The starting design is an antibody Fv that sits across strands and loops of its target, a PemK/MazF family toxin of a type II toxin-antitoxin system from Sphingomonadales. All structures and binding outcomes here come from computation, not measurement.

Target: MKRGDLILVREPNTPAGKPRPYVVVQRDSALDAPIRVTGCPLTSHLRGAEGQRPFVAPTAANGLRLPSEVQVDLIYTHPVERIDGVIGSLDVATMQAIDIALRRWLAL

Starting design: VH: QVQLQQWGAGLLKPSETLSLTCAVYGGDLDGYLWSWIRQPPGKGLEWIGEITESGKTNYNPSLKSRVTMSVDTSKNQFSLKVSSVTAADTAVYFCARGNIFTGGMDVWGKGTTVTVSS VL: QSVLTQPPSASGTPGQRVSISCSGSSSNIGTFAVWWYQQLPGTAPKLLIVSDKYRPSGVPDRFSGSKSGTSASLAISGLRSEDEADYYCAAYDSSLKAVVFGTGTKVTVL

Modelled complex:
């Protein structure tokens, strides 16, 4: 698992959880046998808001079938037990857009 | 743990309508693709189609003219109908749960054998 | 019927490595992730490989997936008698707007 990976996470408050992709935004040095993983969810509900929600097209590398947006204003830390697995990774250009959007959101 | 239980008529005459139902236990319908897959005797898997909780469908183009899928959210069930069956529709039919983002089918029913007499 | 082609059979003795190819096109494997399913005799398929190479929880590490271009491969190392099953690749196809399964490979343990 590395920064920029897409992980399927079972969300709380349902018996089985609803697996939803999250992009890992936690630094790589904290991802060696982690107890918890920090990421932002993807949504297929596209707003088209430029620069506020980075867009992700489906690719072989990212494992997605649906066009998605990264919700950088939703930053969650999940226990590793809720992670169903890694489905792929985002490219460098997309991660750079996510980094910019996170810094803007967090005023860093 | 999510489980799928499926049922329906197993023996049909040509021209009849195949009707199968899949019930979902240990979870709800929201946030997934609910799929039907069939397997003729001694043959491979064929994807029939998928449906969401809201009733949005996507069907295999080779079957689309004869296939209808539906959901019943009050019963936590989804269903398949295949009209105008022939011997070529003889198969084991599976229901499955798919991830809405990736389409990967992680939970499967046990299958229902459907035979169309010649 | 299927746009994904697999060898019809593969075999090995216990402890050997067996590989299964899956050949597709730019509209499926070249664009979308590949999934692998194991079907033991008389049972429903079971998800084996997620998104080309990832194992879900409970799948032994002797199962591995890979992909290059429009072809994918499943490898079974340390072959065991319980691995005797049918194996199917699958991917979404953008031209068909449908999930397509491979033709299937029967693995026999000698």
């Amino acid at each position: 698992m590395k920064r920029g990976d897409l992980i399927l996470v079972r969300e709380p408050n349902t018996p089985a959880g609803k697996p939803r992709p999250y992009v890992v935004v936690q630094r790589d040095s904290a991802l060696d046998a982690p107890i918890r993983v920090t990421g932002c969810p993807l949504t297929s509900h596209l707003r088209g808001a430029e620069g506020q929600r980075p867009f992700v097209a489906p690719t072989a590398a990212n494992g997605l079938r649906l066009p998605s947006e990264v919700q950088v204003d939703l930053i969650y830390t999940h226990p590793v037990e809720r992670i169903d697995g890694v489905i792929g990774s985002l490219d460098v250009a997309t991660m750079q857009a996510i980094d910019i959007a996170l810094r803007r959101w967090l005023a860093l | 743990q999510v489980q799928l239980q499926q049922w329906g008529a197993g023996l049909l005459k040509p021209s009849e309508t195949l009707s199968l139902t899949c019930a979902v236990y240990g979870g709800d319908l929201d946030g997934y693709l609910w799929s039907w897959i069939r397997q003729p005797p001694g043959k491979g898997l064929e994807w029939i189609g998928e449906i969401t909780e809201s009733g949005k469908t996507n069907y295999n183009p080779s079957l689309k003219s004869r296939v209808t899928m539906s959901v019943d959210t009050s019963k936590n069930q989804f269903s398949l109908k295949v009209s105008s069956v022939t011997a070529a529709d003889t198969a084991v039919y599976f229901c499955a749960r798919g991830n809405i983002f990736t389409g990967g089918m992680d939970v499967w029913g046990k299958g229902t054998t459907v035979t169309v007499s010649s | 019927q299927s746009v994904l082609t697999q060898p019809p059979s593969a075999s090995g003795t216990p402890g050997q490595r067996v590989s299964i190819s899956c050949s597709g096109s730019s509209s499926n494997i070249g664009t979308f992730a590949v999934w692998w399913y194991q079907q033991l005799p008389g049972t429903a398929p079971k998800l084996l490989i997620v998104s080309d190479k990832y194992r879900p929880s409970g799948v032994p590490d002797r199962f591995s997936g890979s992909k290059s271009g429009t072809s994918a491969s499943l490898a079974i190392s340390g072959l065991r008698s319980e691995d005797e099953a049918d194996y199917y690749c699958a991917a979404y196809d953008s031209s068909l707007k449908a999930v397509v399964f491979g033709t299937g490979t029967k693995v026999t343990v000698l």

Binder residues carry H: (heavy) or L: (light), target residues have no prefix, and numbering is sequential along each chain.

At the centre, H:Phe101 lies against Arg20, Pro21, Leu42, Thr43, Ser44 and Leu64, its backbone hydrogen bonding to those of Arg65 and Leu66. Arg65 forms a salt bridge with H:Glu50 and meets L:Phe32 and L:Tyr92. H:Asp28 and H:Asp30 pair with Lys18, while L:Ser51 and L:Tyr54 cover the stretch around Ile87. This design is the first incumbent, the running best on which each trial is built and against which it is judged.

## Trial 1

H:Asp30Glu lengthens a CDR-H1 acid that rests on Lys18 in a salt bridge. The replacement is predicted to be neutral and is not kept. Glutamate preserves the pairing, so the flexible lysine seems to accept either length, though H:Phe101 loses its backbone bond to Leu66.

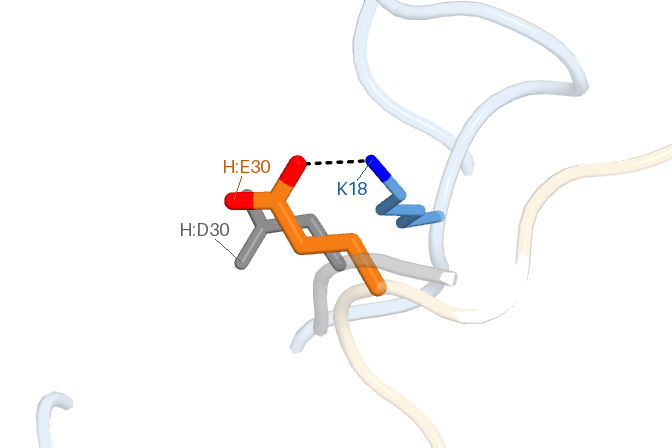
H:Asp30Glu beside Lys18, with the old side chain gray, the new one orange and the target blue. The close-ups each come from a single predicted structure, whose polar contacts are dashed; the discussion ignores those that don't recur across predictions.

## Trial 2

H:Asn99Gln extends a CDR-H3 amide that grazes Leu8 and Pro19. It is predicted to be deleterious. The variant has no reliable pose, so crowding by the extra methylene is only a guess.

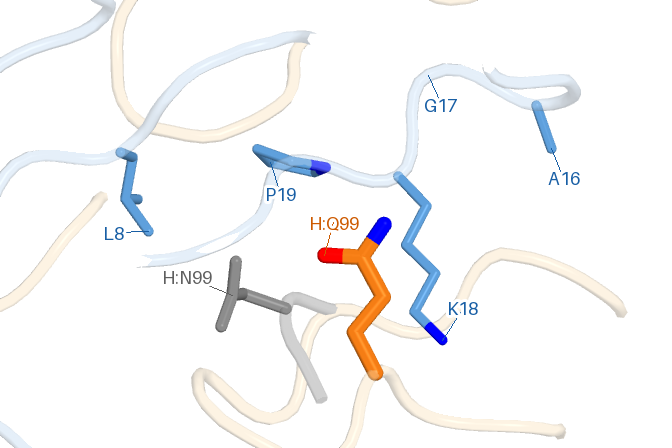
H:Asn99Gln near Leu8, Lys18 and Pro19.

## Trial 3

H:Asp30Ser, H:Asn99Gln and L:Val50Phe alter a Lys18 partner, the amide near Leu8 and Pro19, and a framework residue brushing Val86 and Ile87. Together they are predicted to be deleterious. The contacts are uncertain; glutamine is unfavorable alone, and removing an acid may add to the cost.

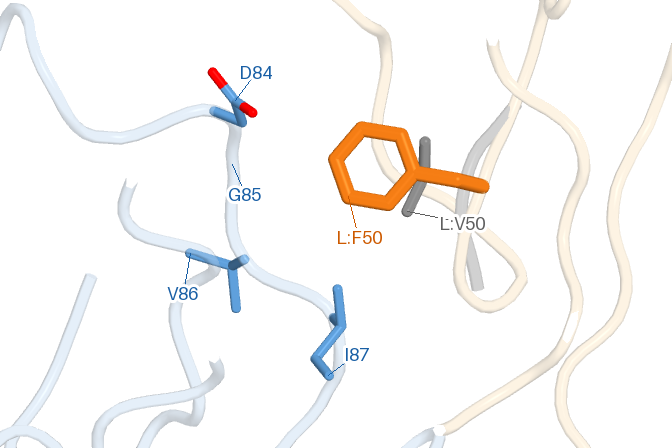
L:Val50Phe near Val86 and Ile87, with the variant laid onto the incumbent's pose.

## Trial 4

H:Gly103Asp puts an acid where CDR-H3 only skims Arg65. The predicted effect is deleterious. No dependable pose emerges, but the loop may need glycine's small size or backbone freedom.

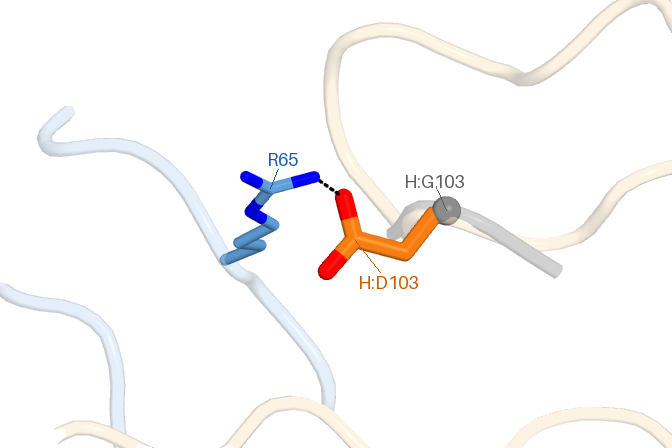
H:Gly103Asp beside Arg65.

## Trial 5

H:Gly103Arg gives the same glycine by Arg65 a positive charge. This too is predicted to be deleterious, with the pose unresolved. Since both charges fare poorly, space or loop shape is a likelier limit than electrostatics.

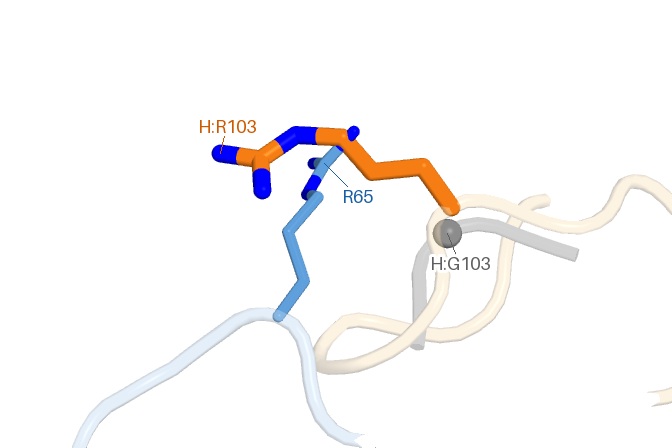
H:Gly103Arg beside Arg65, overlaid on the incumbent's pose.

## Trial 6

L:Gly30Pro changes a CDR-L1 glycine in faint contact with Ala60. Proline is predicted to be deleterious here. The variant cannot be placed reliably; the ring may restrict the loop where neighboring L:Thr31 bonds to the Ala60 backbone.

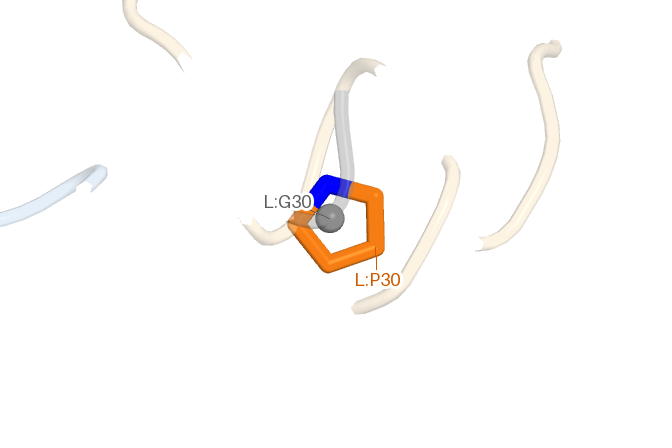
L:Gly30Pro, with no target residue close enough to draw.

## Trial 7

H:Glu50Trp, H:Asn99Phe and L:Ser51Phe put aromatics in place of the Arg65 salt bridge partner, the amide by Leu8 and Pro19, and a serine bonded to the Ile87 backbone. The set is predicted to be deleterious. Lost polar contacts and added bulk are plausible causes, though no trustworthy pose confirms either.

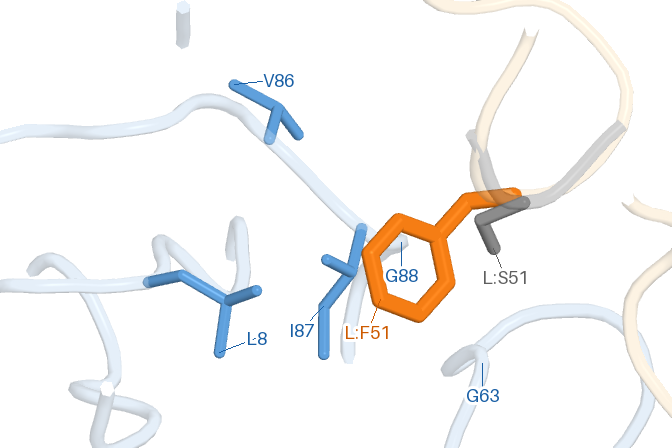
L:Ser51Phe near Leu8, Gly63 and Ile87, overlaid on the incumbent's pose.

## Trial 8

L:Asp52Asn removes the charge from a CDR-L2 residue that just reaches Ala60. It is predicted to be strongly beneficial, and the variant becomes the incumbent. Asparagine hydrogen bonds to the Ala60 backbone, and framework L:Lys67 now rests on that alanine. An amide can donate a hydrogen bond where a carboxylate cannot, which probably suits this backbone better.

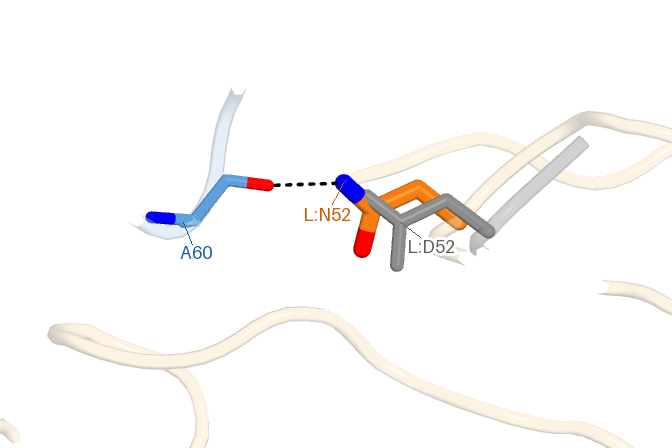
L:Asp52Asn beside Ala60.

## Trial 9

H:Gly103Asp revisits the glycine near Arg65, now with L:Asn52 present. On this background it is predicted to be strongly deleterious. The pose is again uncertain, and the apparent need for glycine persists.

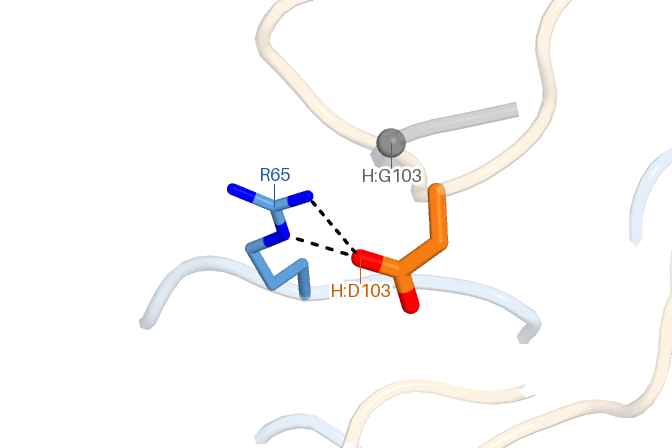
H:Gly103Asp next to Arg65.

## Trial 10

H:Asn99Leu, L:Ala33Glu and L:Asn52Val change the amide near Leu8 and Pro19, an alanine resting on Ala60, and the asparagine bonded to Ala60. The combination is predicted to be strongly deleterious. Without a credible pose the cause stays open, but valine cannot make a side-chain hydrogen bond, and glutamate brings charge back near Ala60.

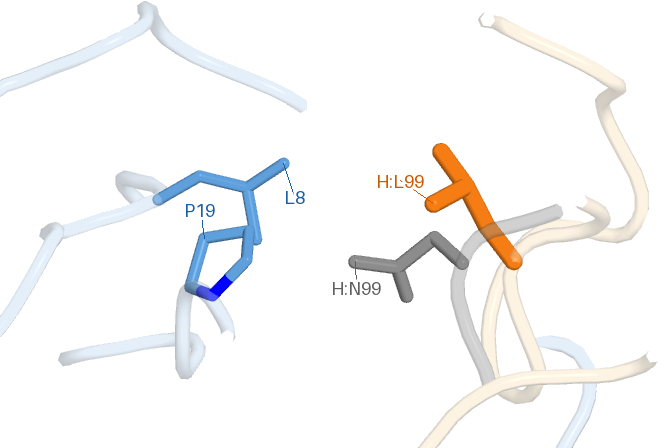
H:Asn99Leu near Leu8 and Pro19, overlaid on the incumbent's pose.

## Trial 11

H:Phe101Glu swaps the ring lying on Pro21, Leu42, Thr43, Ser44 and Leu64 for an acid. A strongly deleterious effect is predicted. Glutamate retains only the Pro21 contact and the backbone bond to Arg65. This largely nonpolar patch likely needs broad coverage and offers little to a buried charge.

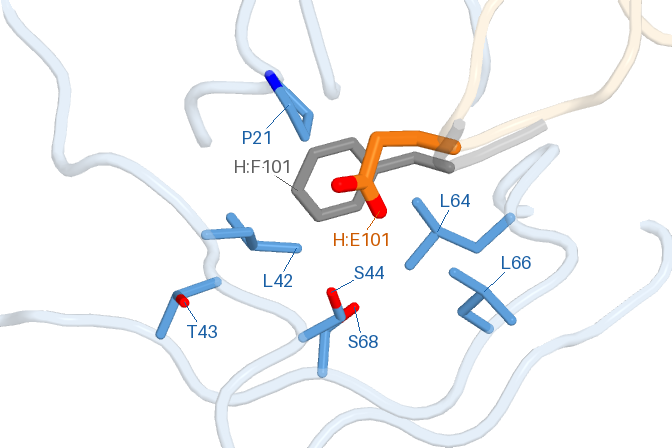
H:Phe101Glu among Pro21, Leu42, Thr43, Ser44 and Leu64.

## Trial 12

H:Ile100Phe and L:Tyr92Trp enlarge a CDR-H3 residue grazing Leu66 and a CDR-L3 ring lying on Arg65. The pair is predicted to be beneficial, and both are carried forward. H:Phe100 now presses against Leu66, while L:Trp92 stays on Arg65. Fuller hydrophobic contact, a broader aromatic face for the arginine, or both could be responsible.

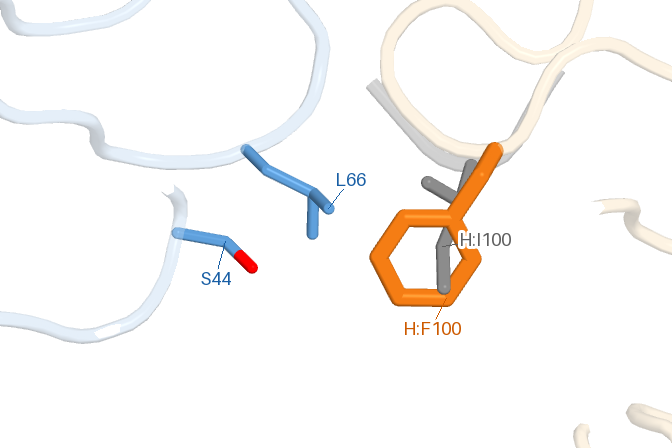
H:Ile100Phe near Ser44 and Leu66.

## Trial 13

H:Tyr32Glu, H:Leu33Val and L:Phe32Tyr replace a ring on Lys18 and Pro19, a leucine skimming Arg65, and a ring that in the incumbent lies on Pro58. They are predicted to be strongly deleterious.

The binder shifts: H:Glu32 forms a salt bridge with Lys18 but leaves Pro19, H:Val33 remains marginal, and L:Tyr32 moves to Gly63. H:Phe100 gains contact with Ser44 and a backbone bond to Arg65, but L:Asn52 loses its Ala60 bond, and L:Val50 and L:Tyr54 come off Ile87. The light-chain losses seem to outweigh the gains.

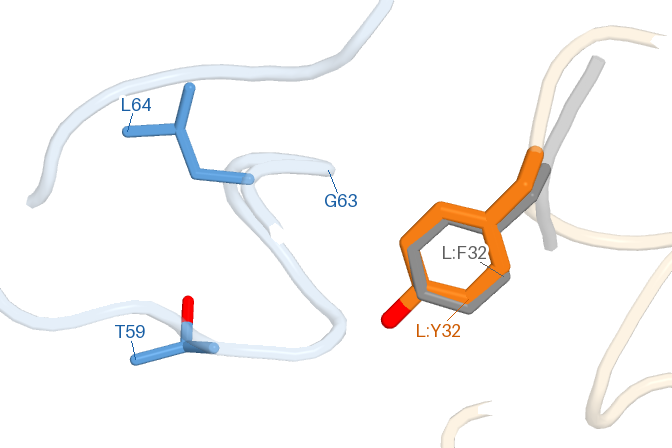
L:Phe32Tyr near Thr59, Gly63 and Leu64, with the old binder laid onto the new pose.

## Trial 14

H:Leu33Phe adds a ring at the fringe of Arg65, and L:Phe32Ile removes the one on Pro58. This exchange is predicted to be deleterious. H:Phe33 settles against Arg65, but L:Ile32 only brushes Pro58, Ala60 and Leu64, suggesting that the branched side chain covers this loop less well.

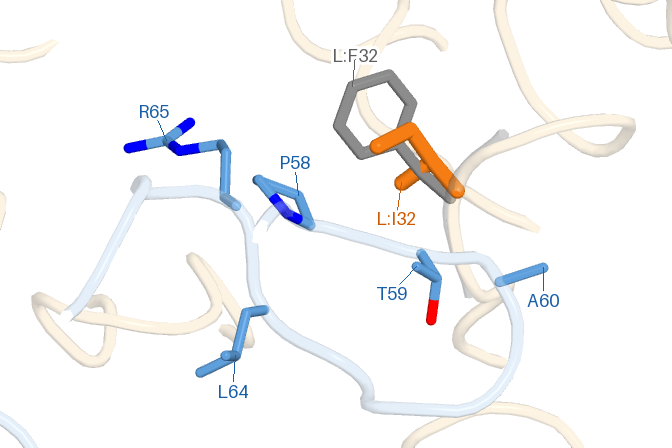
L:Phe32Ile near Pro58, Ala60 and Leu64.

## Trial 15

H:Gly31Ala, H:Thr102Ser and L:Phe32Leu alter a glycine near Lys18, a threonine lightly touching Gly63, Arg65 and Ile87, and the ring on Pro58. The outcome is predicted to be deleterious. H:Ala31 meets Lys18, H:Ser102 grazes Leu64 in place of Ile87, and L:Leu32 keeps Pro58. These contacts do not clearly explain the result.

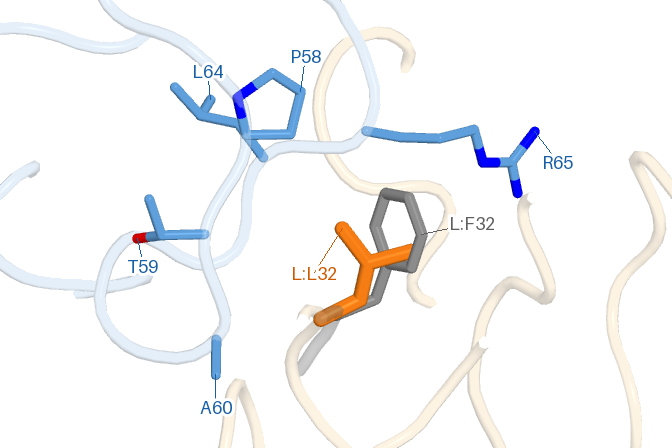
L:Phe32Leu near Pro58, Ala60 and Leu64.

## Trial 16

L:Tyr54Ser shrinks the CDR-L2 residue spanning Val86, Ile87 and Gly88. The replacement is predicted to be deleterious. Serine hydrogen bonds to the Val86 backbone, which apparently does not repay the lost aromatic surface.

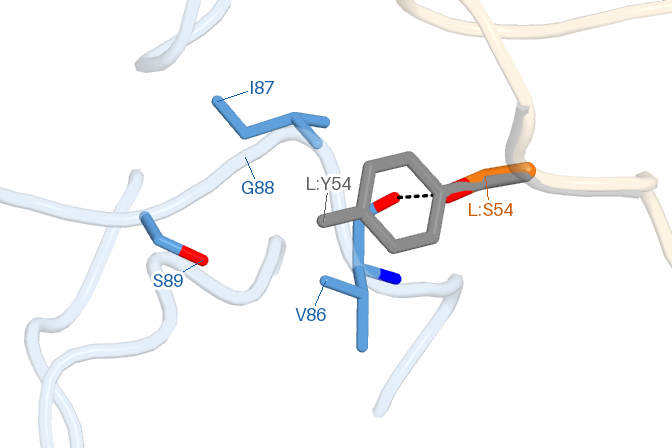
L:Tyr54Ser beside Val86, Ile87, Gly88 and Ser89.

## Trial 17

H:Glu53Asp, H:Phe101Trp and L:Thr31Glu change an acid with no lasting target contact, the central ring now on Pro21, Thr43 and Ser44, and a residue bonded backbone to backbone with Ala60. The set is predicted to be beneficial and joins the incumbent. H:Trp101 also reaches Leu42 and Leu64 while keeping the Arg65 backbone bond; contacts at the other two positions are unchanged. Better filling of the central patch is a plausible reason, although no variant isolates it.

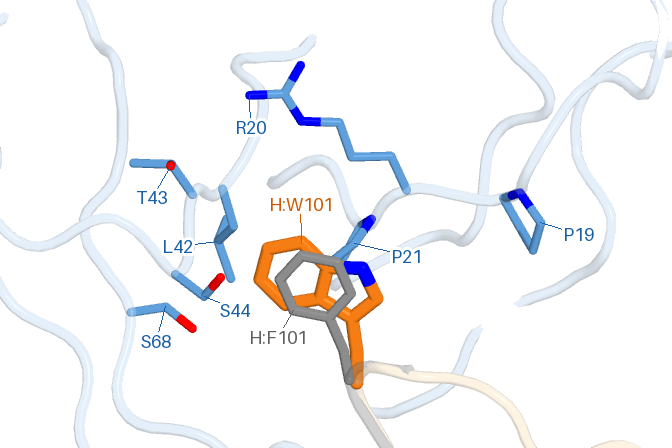
H:Phe101Trp among Pro21, Leu42, Thr43 and Ser44.

## Trial 18

H:Asn99Ser shortens the residue grazing Leu8 and Pro19. It is predicted to be neutral, so the incumbent stands. Serine makes no persistent contact, suggesting that this position contributes little directly and tolerates shrinking better than growth.

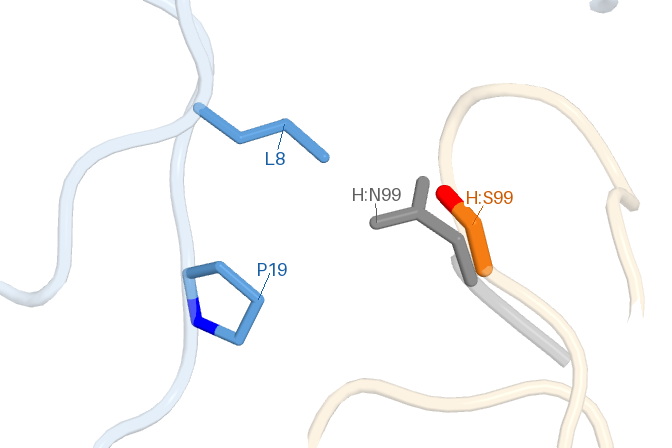
H:Asn99Ser near Leu8 and Pro19.

## The best-ranked design

The trial 17 variant ranks far above the start in predicted binding, with a confidently modelled interface. It carries H:Glu53Asp, H:Ile100Phe, H:Phe101Trp, L:Thr31Glu, L:Asp52Asn and L:Tyr92Trp.

Final design: VH: QVQLQQWGAGLLKPSETLSLTCAVYGGDLDGYLWSWIRQPPGKGLEWIGEITDSGKTNYNPSLKSRVTMSVDTSKNQFSLKVSSVTAADTAVYFCARGNFWTGGMDVWGKGTTVTVSS VL: QSVLTQPPSASGTPGQRVSISCSGSSSNIGEFAVWWYQQLPGTAPKLLIVSNKYRPSGVPDRFSGSKSGTSASLAISGLRSEDEADYYCAAWDSSLKAVVFGTGTKVTVL

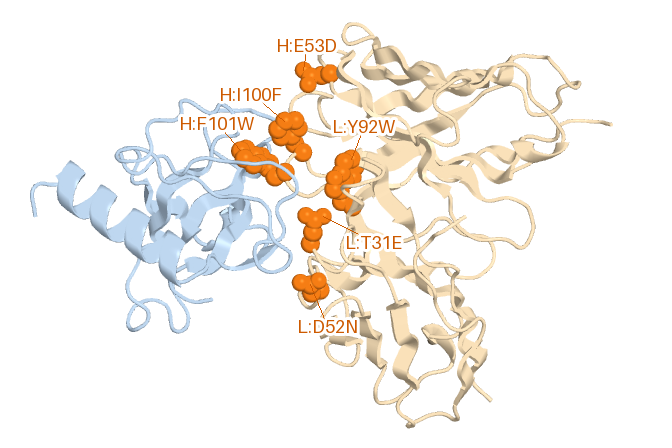
The final complex, with the target pale blue, the binder pale orange and side chains that differ from the start as orange spheres.

## What the target wants

The predictions favor a large aromatic at H:101 over Pro21, Leu42 to Ser44 and Leu64, a neutral amide at L:52 for the Ala60 backbone, and a ring at L:54 across Val86 to Gly88. H:Phe100 on Leu66 and L:Trp92 on Arg65 are favored as a pair. The best design also retains acids at H:30 and H:50 for Lys18 and Arg65, H:Tyr32 on Pro19, and L:Ser51 bonded to Ile87.

The predictions disfavor an acid at H:101 or L:52, either charge at H:103, proline at L:30 and larger residues at H:99. Every variant replacing L:Phe32 also ranks lower, though each carries other replacements.